# A nanobody against RsfS, one change at a time

Target, the ribosomal silencing factor RsfS from Bacillota: MEDKVQLIVKACEDKIGKDIKIIELEKGRAIADYFIIVTGNTPNQTQAIADEVEKVAMENEIEVFSKEGYRDGNWILVDLGDIILHVFTPEFREYYDLERLWSK

Starting nanobody: QVQLVESGGGLVQAGGTLKLSCAASGSTSGIRYMAWYRQAPGKQRELVASIFSGVLTNYADSVKGRFTISKDNAENTLYLRMNSLKPEDTAVYYCKAVRFGGGRIYEYWGQGTQVTVSS

The two are predicted to dock like this:
Amino acid sequence: MEDKVQLIVKACEDKIGKDIKIIELEKGRAIADYFIIVTGNTPNQTQAIADEVEKVAMENEIEVFSKEGYRDGNWILVDLGDIILHVFTPEFREYYDLERLWSK
Amino acid sequence: QVQLVESGGGLVQAGGTLKLSCAASGSTSGIRYMAWYRQAPGKQRELVASIFSGVLTNYADSVKGRFTISKDNAENTLYLRMNSLKPEDTAVYYCKAVRFGGGRIYEYWGQGTQVTVSS
Repeated sequence: MEDKVQLIVKACEDKIGKDIKIIELEKGRAIADYFIIVTGNTPNQTQAIADEVEKVAMENEIEVFSKEGYRDGNWILVDLGDIILHVFTPEFREYYDLERLWSK
Repeated sequence: QVQLVESGGGLVQAGGTLKLSCAASGSTSGIRYMAWYRQAPGKQRELVASIFSGVLTNYADSVKGRFTISKDNAENTLYLRMNSLKPEDTAVYYCKAVRFGGGRIYEYWGQGTQVTVSS
């Protein structure tokens, strides 16, 4: 699991993703084990980050279950099973503030 | 299209309890995020509480421990249980939903429900 998280983080960094945060979610009560949250300064950059993550996932036999919000690029969800990647523009990241999420 | 309808607001004395509801209808699949916001007279609209995927919650510091957000997925209804209400909680409360569909993000707002807390 930590190796998979680090692969995704590196893919984000390779596309100049900023302010990367890893949130470990409470087991048994959440939809994944981890959120990874990253900022791309523009919708084009968020798309590039998501594309690189998808490429790295394919190269390492990590299944990509879905990629949502890609066309708009303000908030992209990449579902990697045990990891959900959130790629935000700065305004959307500040507004939705997922870093403060807690298990119900 | 998603329609959000809030209810449950009203007048209550300080220390009291209210439960707000927000019924979502229409194309509700793909809603990943729902929230309650509020706007007091002369102030900007502010986040009160949010819920991601029906289970992961976030609260404004001013309401932690007093308010509880929850969602009934079967009825597509968002709730806000408000305990220990204070005059400063007086505001119009708005429901918000974010839907992911067709590679796009759609944001929807309700019309709001008035909450008034008297001293």

The site centers on a largely hydrophobic strand surface of RsfS, including F35, W75, L77 and H86, with acidic E68 and D79 alongside. It is bordered by a helix carrying F92, Y95 and Y96 and by loops that include G69–D72 and D97–W102. The nanobody covers the strands with Y33, F52 and F100, and its CDR3 reaches both the helix and the G69–D72 loop.

Residues are numbered sequentially along each chain, not by an antibody scheme. All structures, and every gain, loss or neutral effect, are computational estimates rather than measurements. Each variant is compared with the parent, the best design up to that point.

## R104G

Changing R104 to glycine in CDR3 leaves predicted binding about the same. The arginine lies against the target's R71 and D72, close to the like charge of R71, whereas glycine only grazes the loop. Relief from repulsion may offset the lost packing. The parent stays.

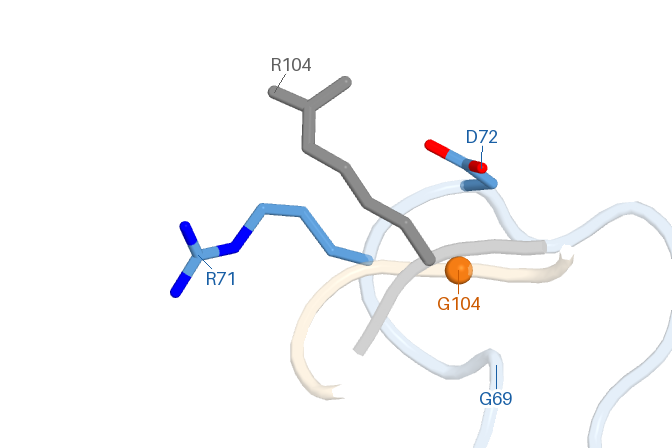
R104G beside target G69, R71 and D72, with the old side chain in gray, the new one in orange and target residues in blue. Each close-up shows one of several predicted models, with close polar atoms joined by dashes; the text counts only contacts that most of the models share.

## Y59W

Y59W, in CDR2, is computed to be neutral and is not kept. Both residues hydrogen-bond to target R100 through the backbone, so the larger ring appears to add nothing.

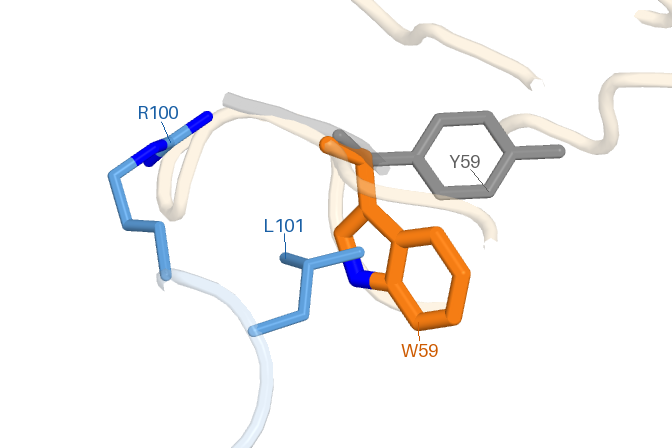
Y59W with target R100 and L101.

## F100Y

F100Y, in CDR3, is predicted to diminish binding sharply. The phenylalanine sits against target E68, G69, W75 and L77, while the tyrosine variant cannot be placed reliably on the target. The site may lack room or a partner for the hydroxyl, and F100 stays.

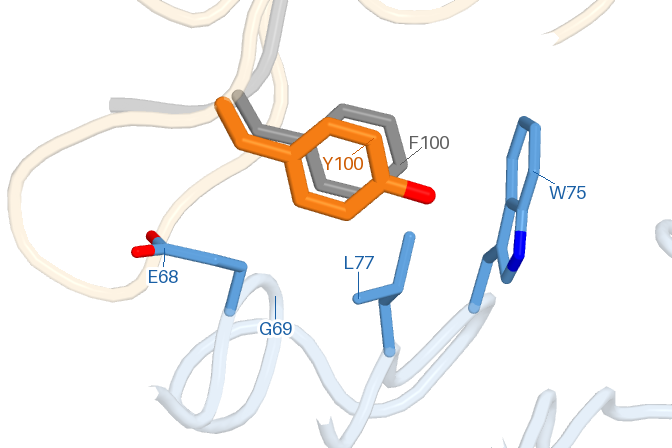
F100Y with target E68, G69, W75 and L77.

## E107S

The CDR3 variant E107S is a poorer predicted binder and is dropped. Glutamate hydrogen-bonds to target Y96, which the shorter serine hardly reaches. The nanobody's K96 also stops packing against that tyrosine, suggesting that the glutamate supports a small network at the helix.

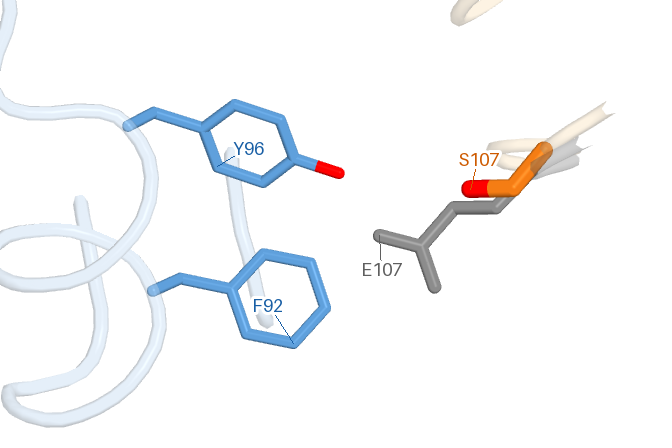
E107S with target F92 and Y96.

## R104T

R104T makes no real difference to predicted binding. Threonine keeps contact with target D72 but leaves R71, and the nanobody's G102 gains a backbone hydrogen bond to target G69. As with glycine, removing the charge is not enough, and the parent is unchanged.

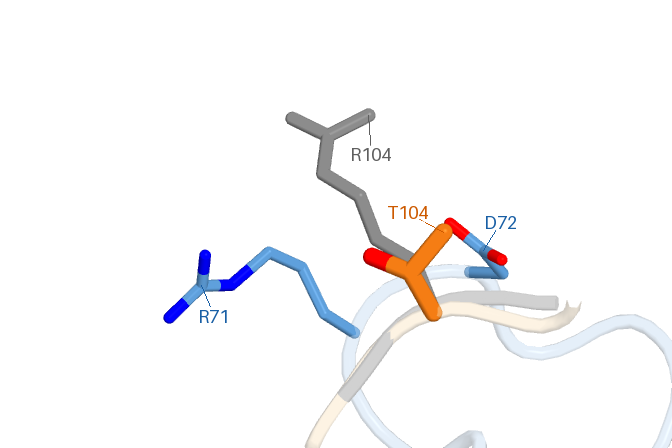
R104T with target R71 and D72.

## F52N

With F52N in CDR2, the nanobody is far less likely to bind, by the model. F52 rests on target F35, W75, L77 and H86, and without it no dependable binding pose emerges. A small polar amide is probably a poor cover for this hydrophobic surface. F52 is retained.

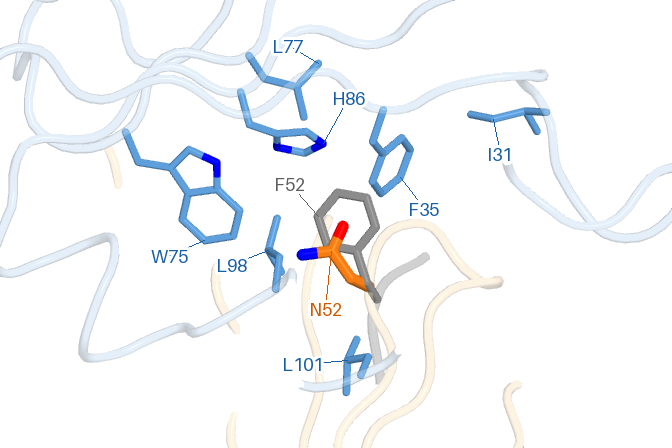
F52N with target I31, F35, W75, L77, H86, L98 and L101.

## V55Y

The CDR2 change V55Y has little effect on predicted binding and is set aside. Valine just brushes target R29, whereas tyrosine lies along R29, A30 and I31. However, the nanobody's F52 loses target L77 and its K96 loses packing with target Y96, which may cancel the gain.

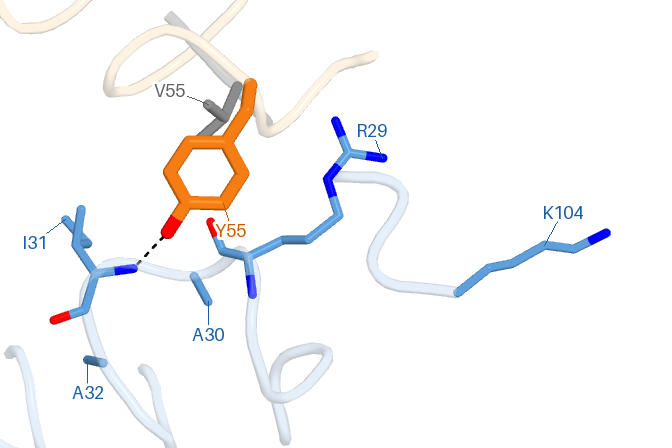
V55Y with target R29, A30, I31, A32 and K104.

## S53R

S53R, in CDR2, is computed to be favorable. Serine scarcely meets target I31, but arginine lies against it and forms salt bridges with E68 and D79. The neighboring F52 gains contact with I31 too. A long, positively charged side chain seems well suited to an acidic patch beside a hydrophobic residue. This variant becomes the parent.

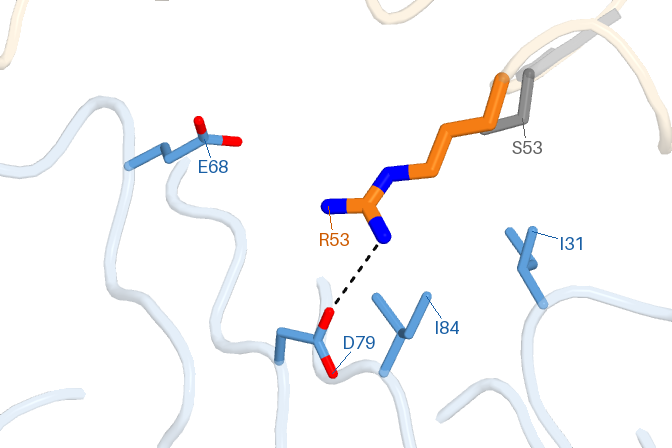
S53R with target I31, E68, D79 and I84.

## V98L

V98L, in CDR3, is predicted to diminish binding. In this parent valine contacts target Y96, and leucine reaches W75 as well. Yet the nanobody's E107 loses its hydrogen bond to Y96, and its Y33 loses target L98. The extra bulk may disturb these neighbors, so valine stays.

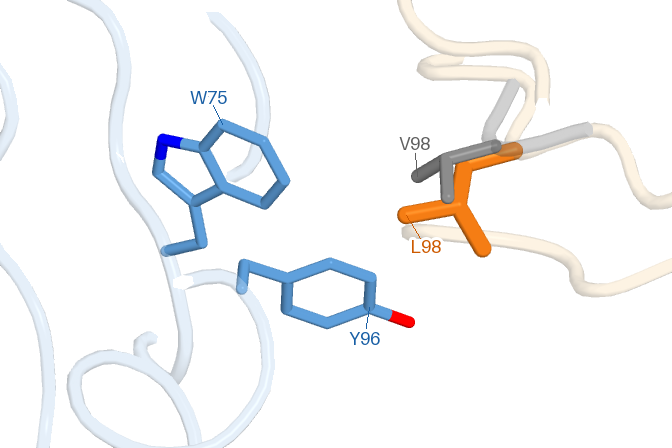
V98L with target W75 and Y96.

## G103W

G103W, in CDR3, is computed to be unfavorable and is discarded. Glycine pairs its backbone with that of target R71 and D72. Tryptophan extends the pairing to Y70 and leans on Y70 and R71, while the nanobody's F100 loses target G69. The mostly added contacts do not explain the result, though the loop may need glycine's flexibility.

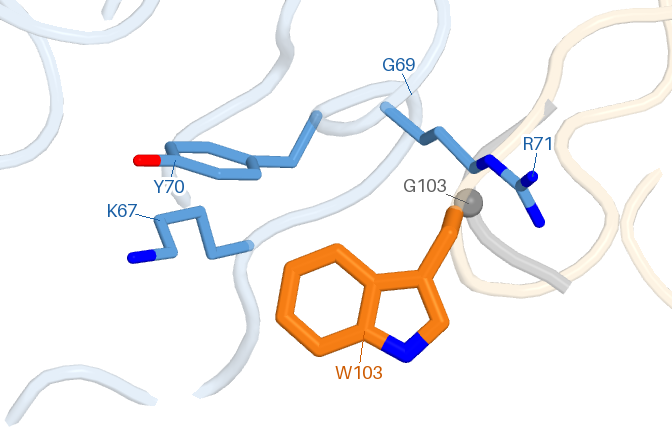
G103W with target K67, G69, Y70 and R71.

## N58G

The CDR2 variant N58G is a better predicted binder and becomes the parent, still carrying R53. Asparagine presses against target L101, while glycine only skims L101 and W102. The nanobody's F52 gains target W102, although its Y33 loses target L98. Removing the side chain may let CDR2 settle more comfortably against this loop.

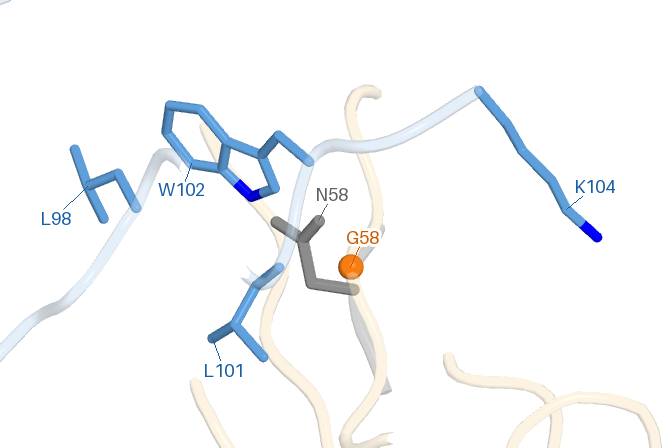
N58G with target L98, L101, W102 and K104.

## L56F

Predicted binding is essentially unchanged by L56F in CDR2. Leucine contacts target L25, F35 and W102, and phenylalanine keeps L25 and F35, while the nanobody's F52 loses target I31. Either hydrophobic side chain seems acceptable, and leucine remains.

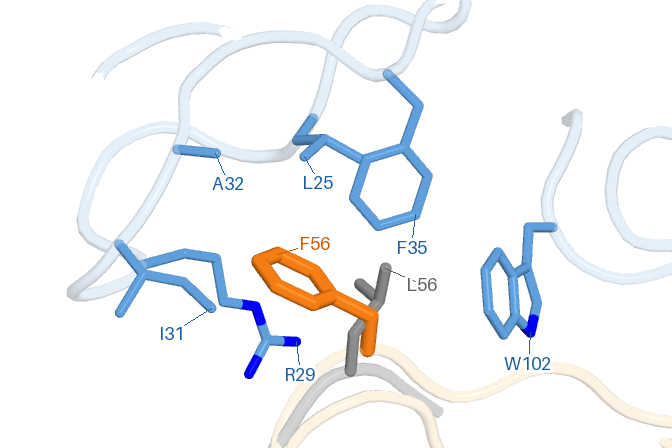
L56F with target L25, R29, I31, A32, F35 and W102.

## V98P

V98P leaves the nanobody less likely to bind, by the model, and is not kept. Like leucine, proline adds target W75 to valine's contact with Y96, and nearby residues also gain packing. Contacts give no explanation here. Both replacements may suit the local backbone less well than β-branched valine.

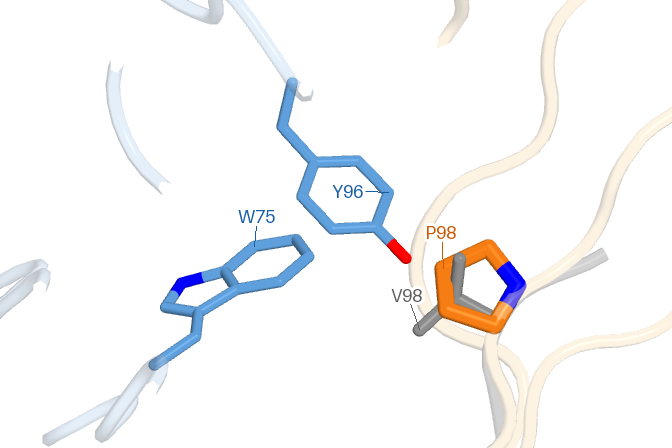
V98P with target W75 and Y96.

## G58V

G58V is computed to be unfavorable. Valine restores the firm contact with target L101 that glycine lacks. The nanobody's F52 trades target W102 for W75, and its framework L47 loses L101. Since glycine outperforms both asparagine and valine, a side chain here probably gets in the way, and G58 stays.

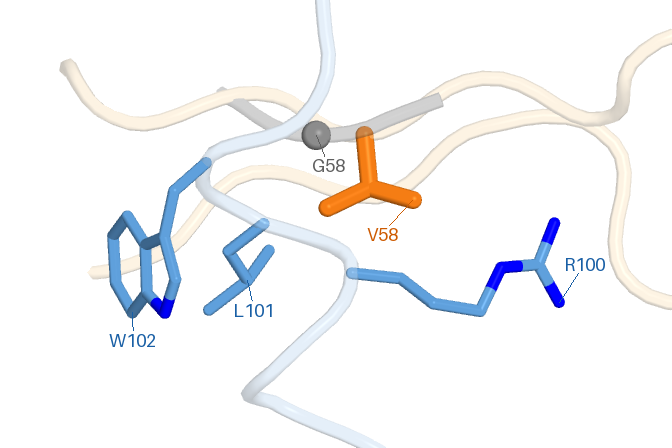
G58V with target R100, L101 and W102.

## R104Y

R104Y is predicted to boost binding and is carried forward. In this parent, arginine forms a salt bridge with target D72 but still lies near R71. Tyrosine rests against both without a charge. The nanobody's G103 adds a backbone hydrogen bond to target Y70, and its I105 gains contact with D72.

Glycine and threonine were neutral, albeit in an earlier parent, so the benefit plausibly comes from removing repulsion while keeping broad packing.

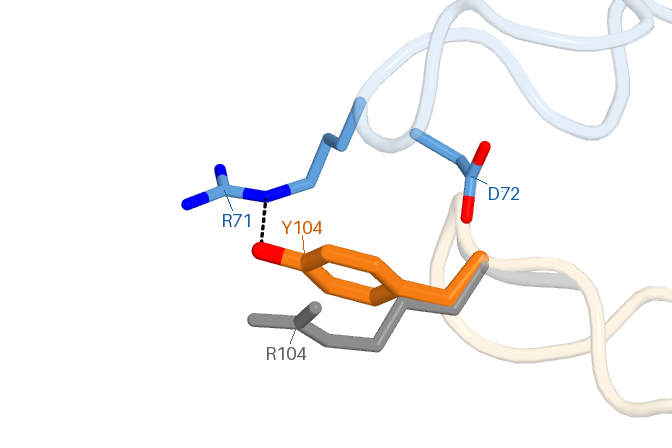
R104Y with target R71 and D72.

## Y59L

With Y59L, the nanobody is more likely to bind, by the model, and the change is kept. Tyrosine now makes only glancing contact with target L101, and leucine is similarly loose against R100 and L101.

The differences lie elsewhere. The nanobody's Y33 gains target L98, F52 gains W75 and V55 gains L25, while contacts with target W102 and L101 are lost. Since tryptophan was neutral earlier, the smaller residue may help indirectly by letting CDR2 shift.

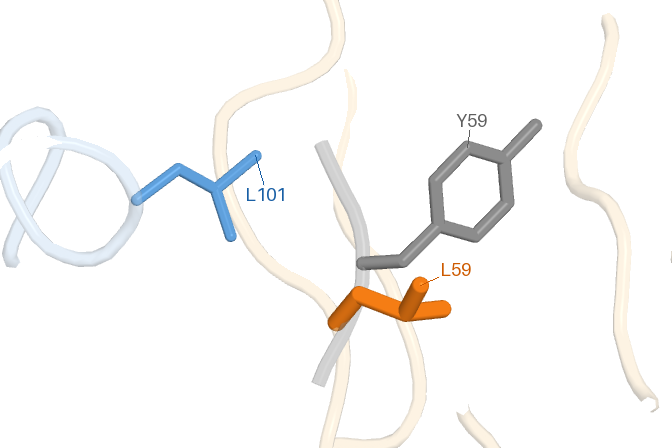
Y59L with target L101.

## The resulting design

The best design combines S53R, N58G, Y59L and R104Y. It is a far better predicted binder than the start, and its interface is modelled with confidence.

Final nanobody: QVQLVESGGGLVQAGGTLKLSCAASGSTSGIRYMAWYRQAPGKQRELVASIFRGVLTGLADSVKGRFTISKDNAENTLYLRMNSLKPEDTAVYYCKAVRFGGGYIYEYWGQGTQVTVSS

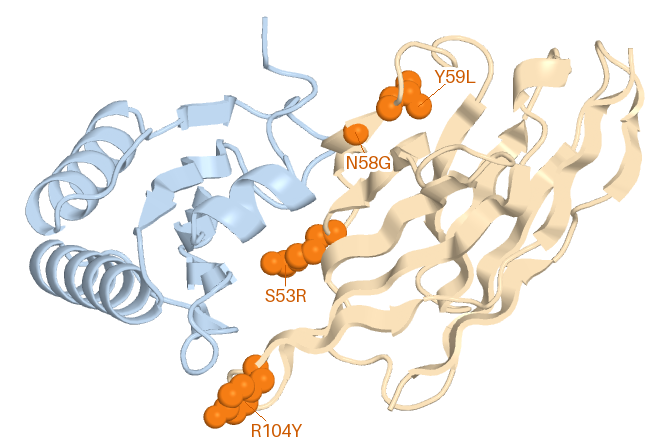
The whole final complex, with the target in pale blue, the nanobody in pale orange and side chains that differ from the start as orange spheres.

## What this target wants

The predictions favor an aromatic core over the target's W75 and L77, built from the nanobody's F52 and F100, with Y33 alongside. Making position 52 small and polar, or adding a hydroxyl at 100, carries the largest predicted penalties.

Around that core, they favor arginine at 53, reaching target I31 and D79, and an uncharged aromatic at 104, against target R71 and D72. Glycine at 103 suits backbone pairing with that same loop. At the helix, valine at 98 and glutamate at 107 are preferred against target Y96.

In CDR2, the predictions favor glycine at 58 and leucine at 59, while larger rings at 55, 56 and 59 bring no gain. The changes to avoid also include shortening 107 to serine, placing leucine or proline at 98, and filling 58 with valine or 103 with tryptophan. Extra contacts alone do not make a better predicted binder here.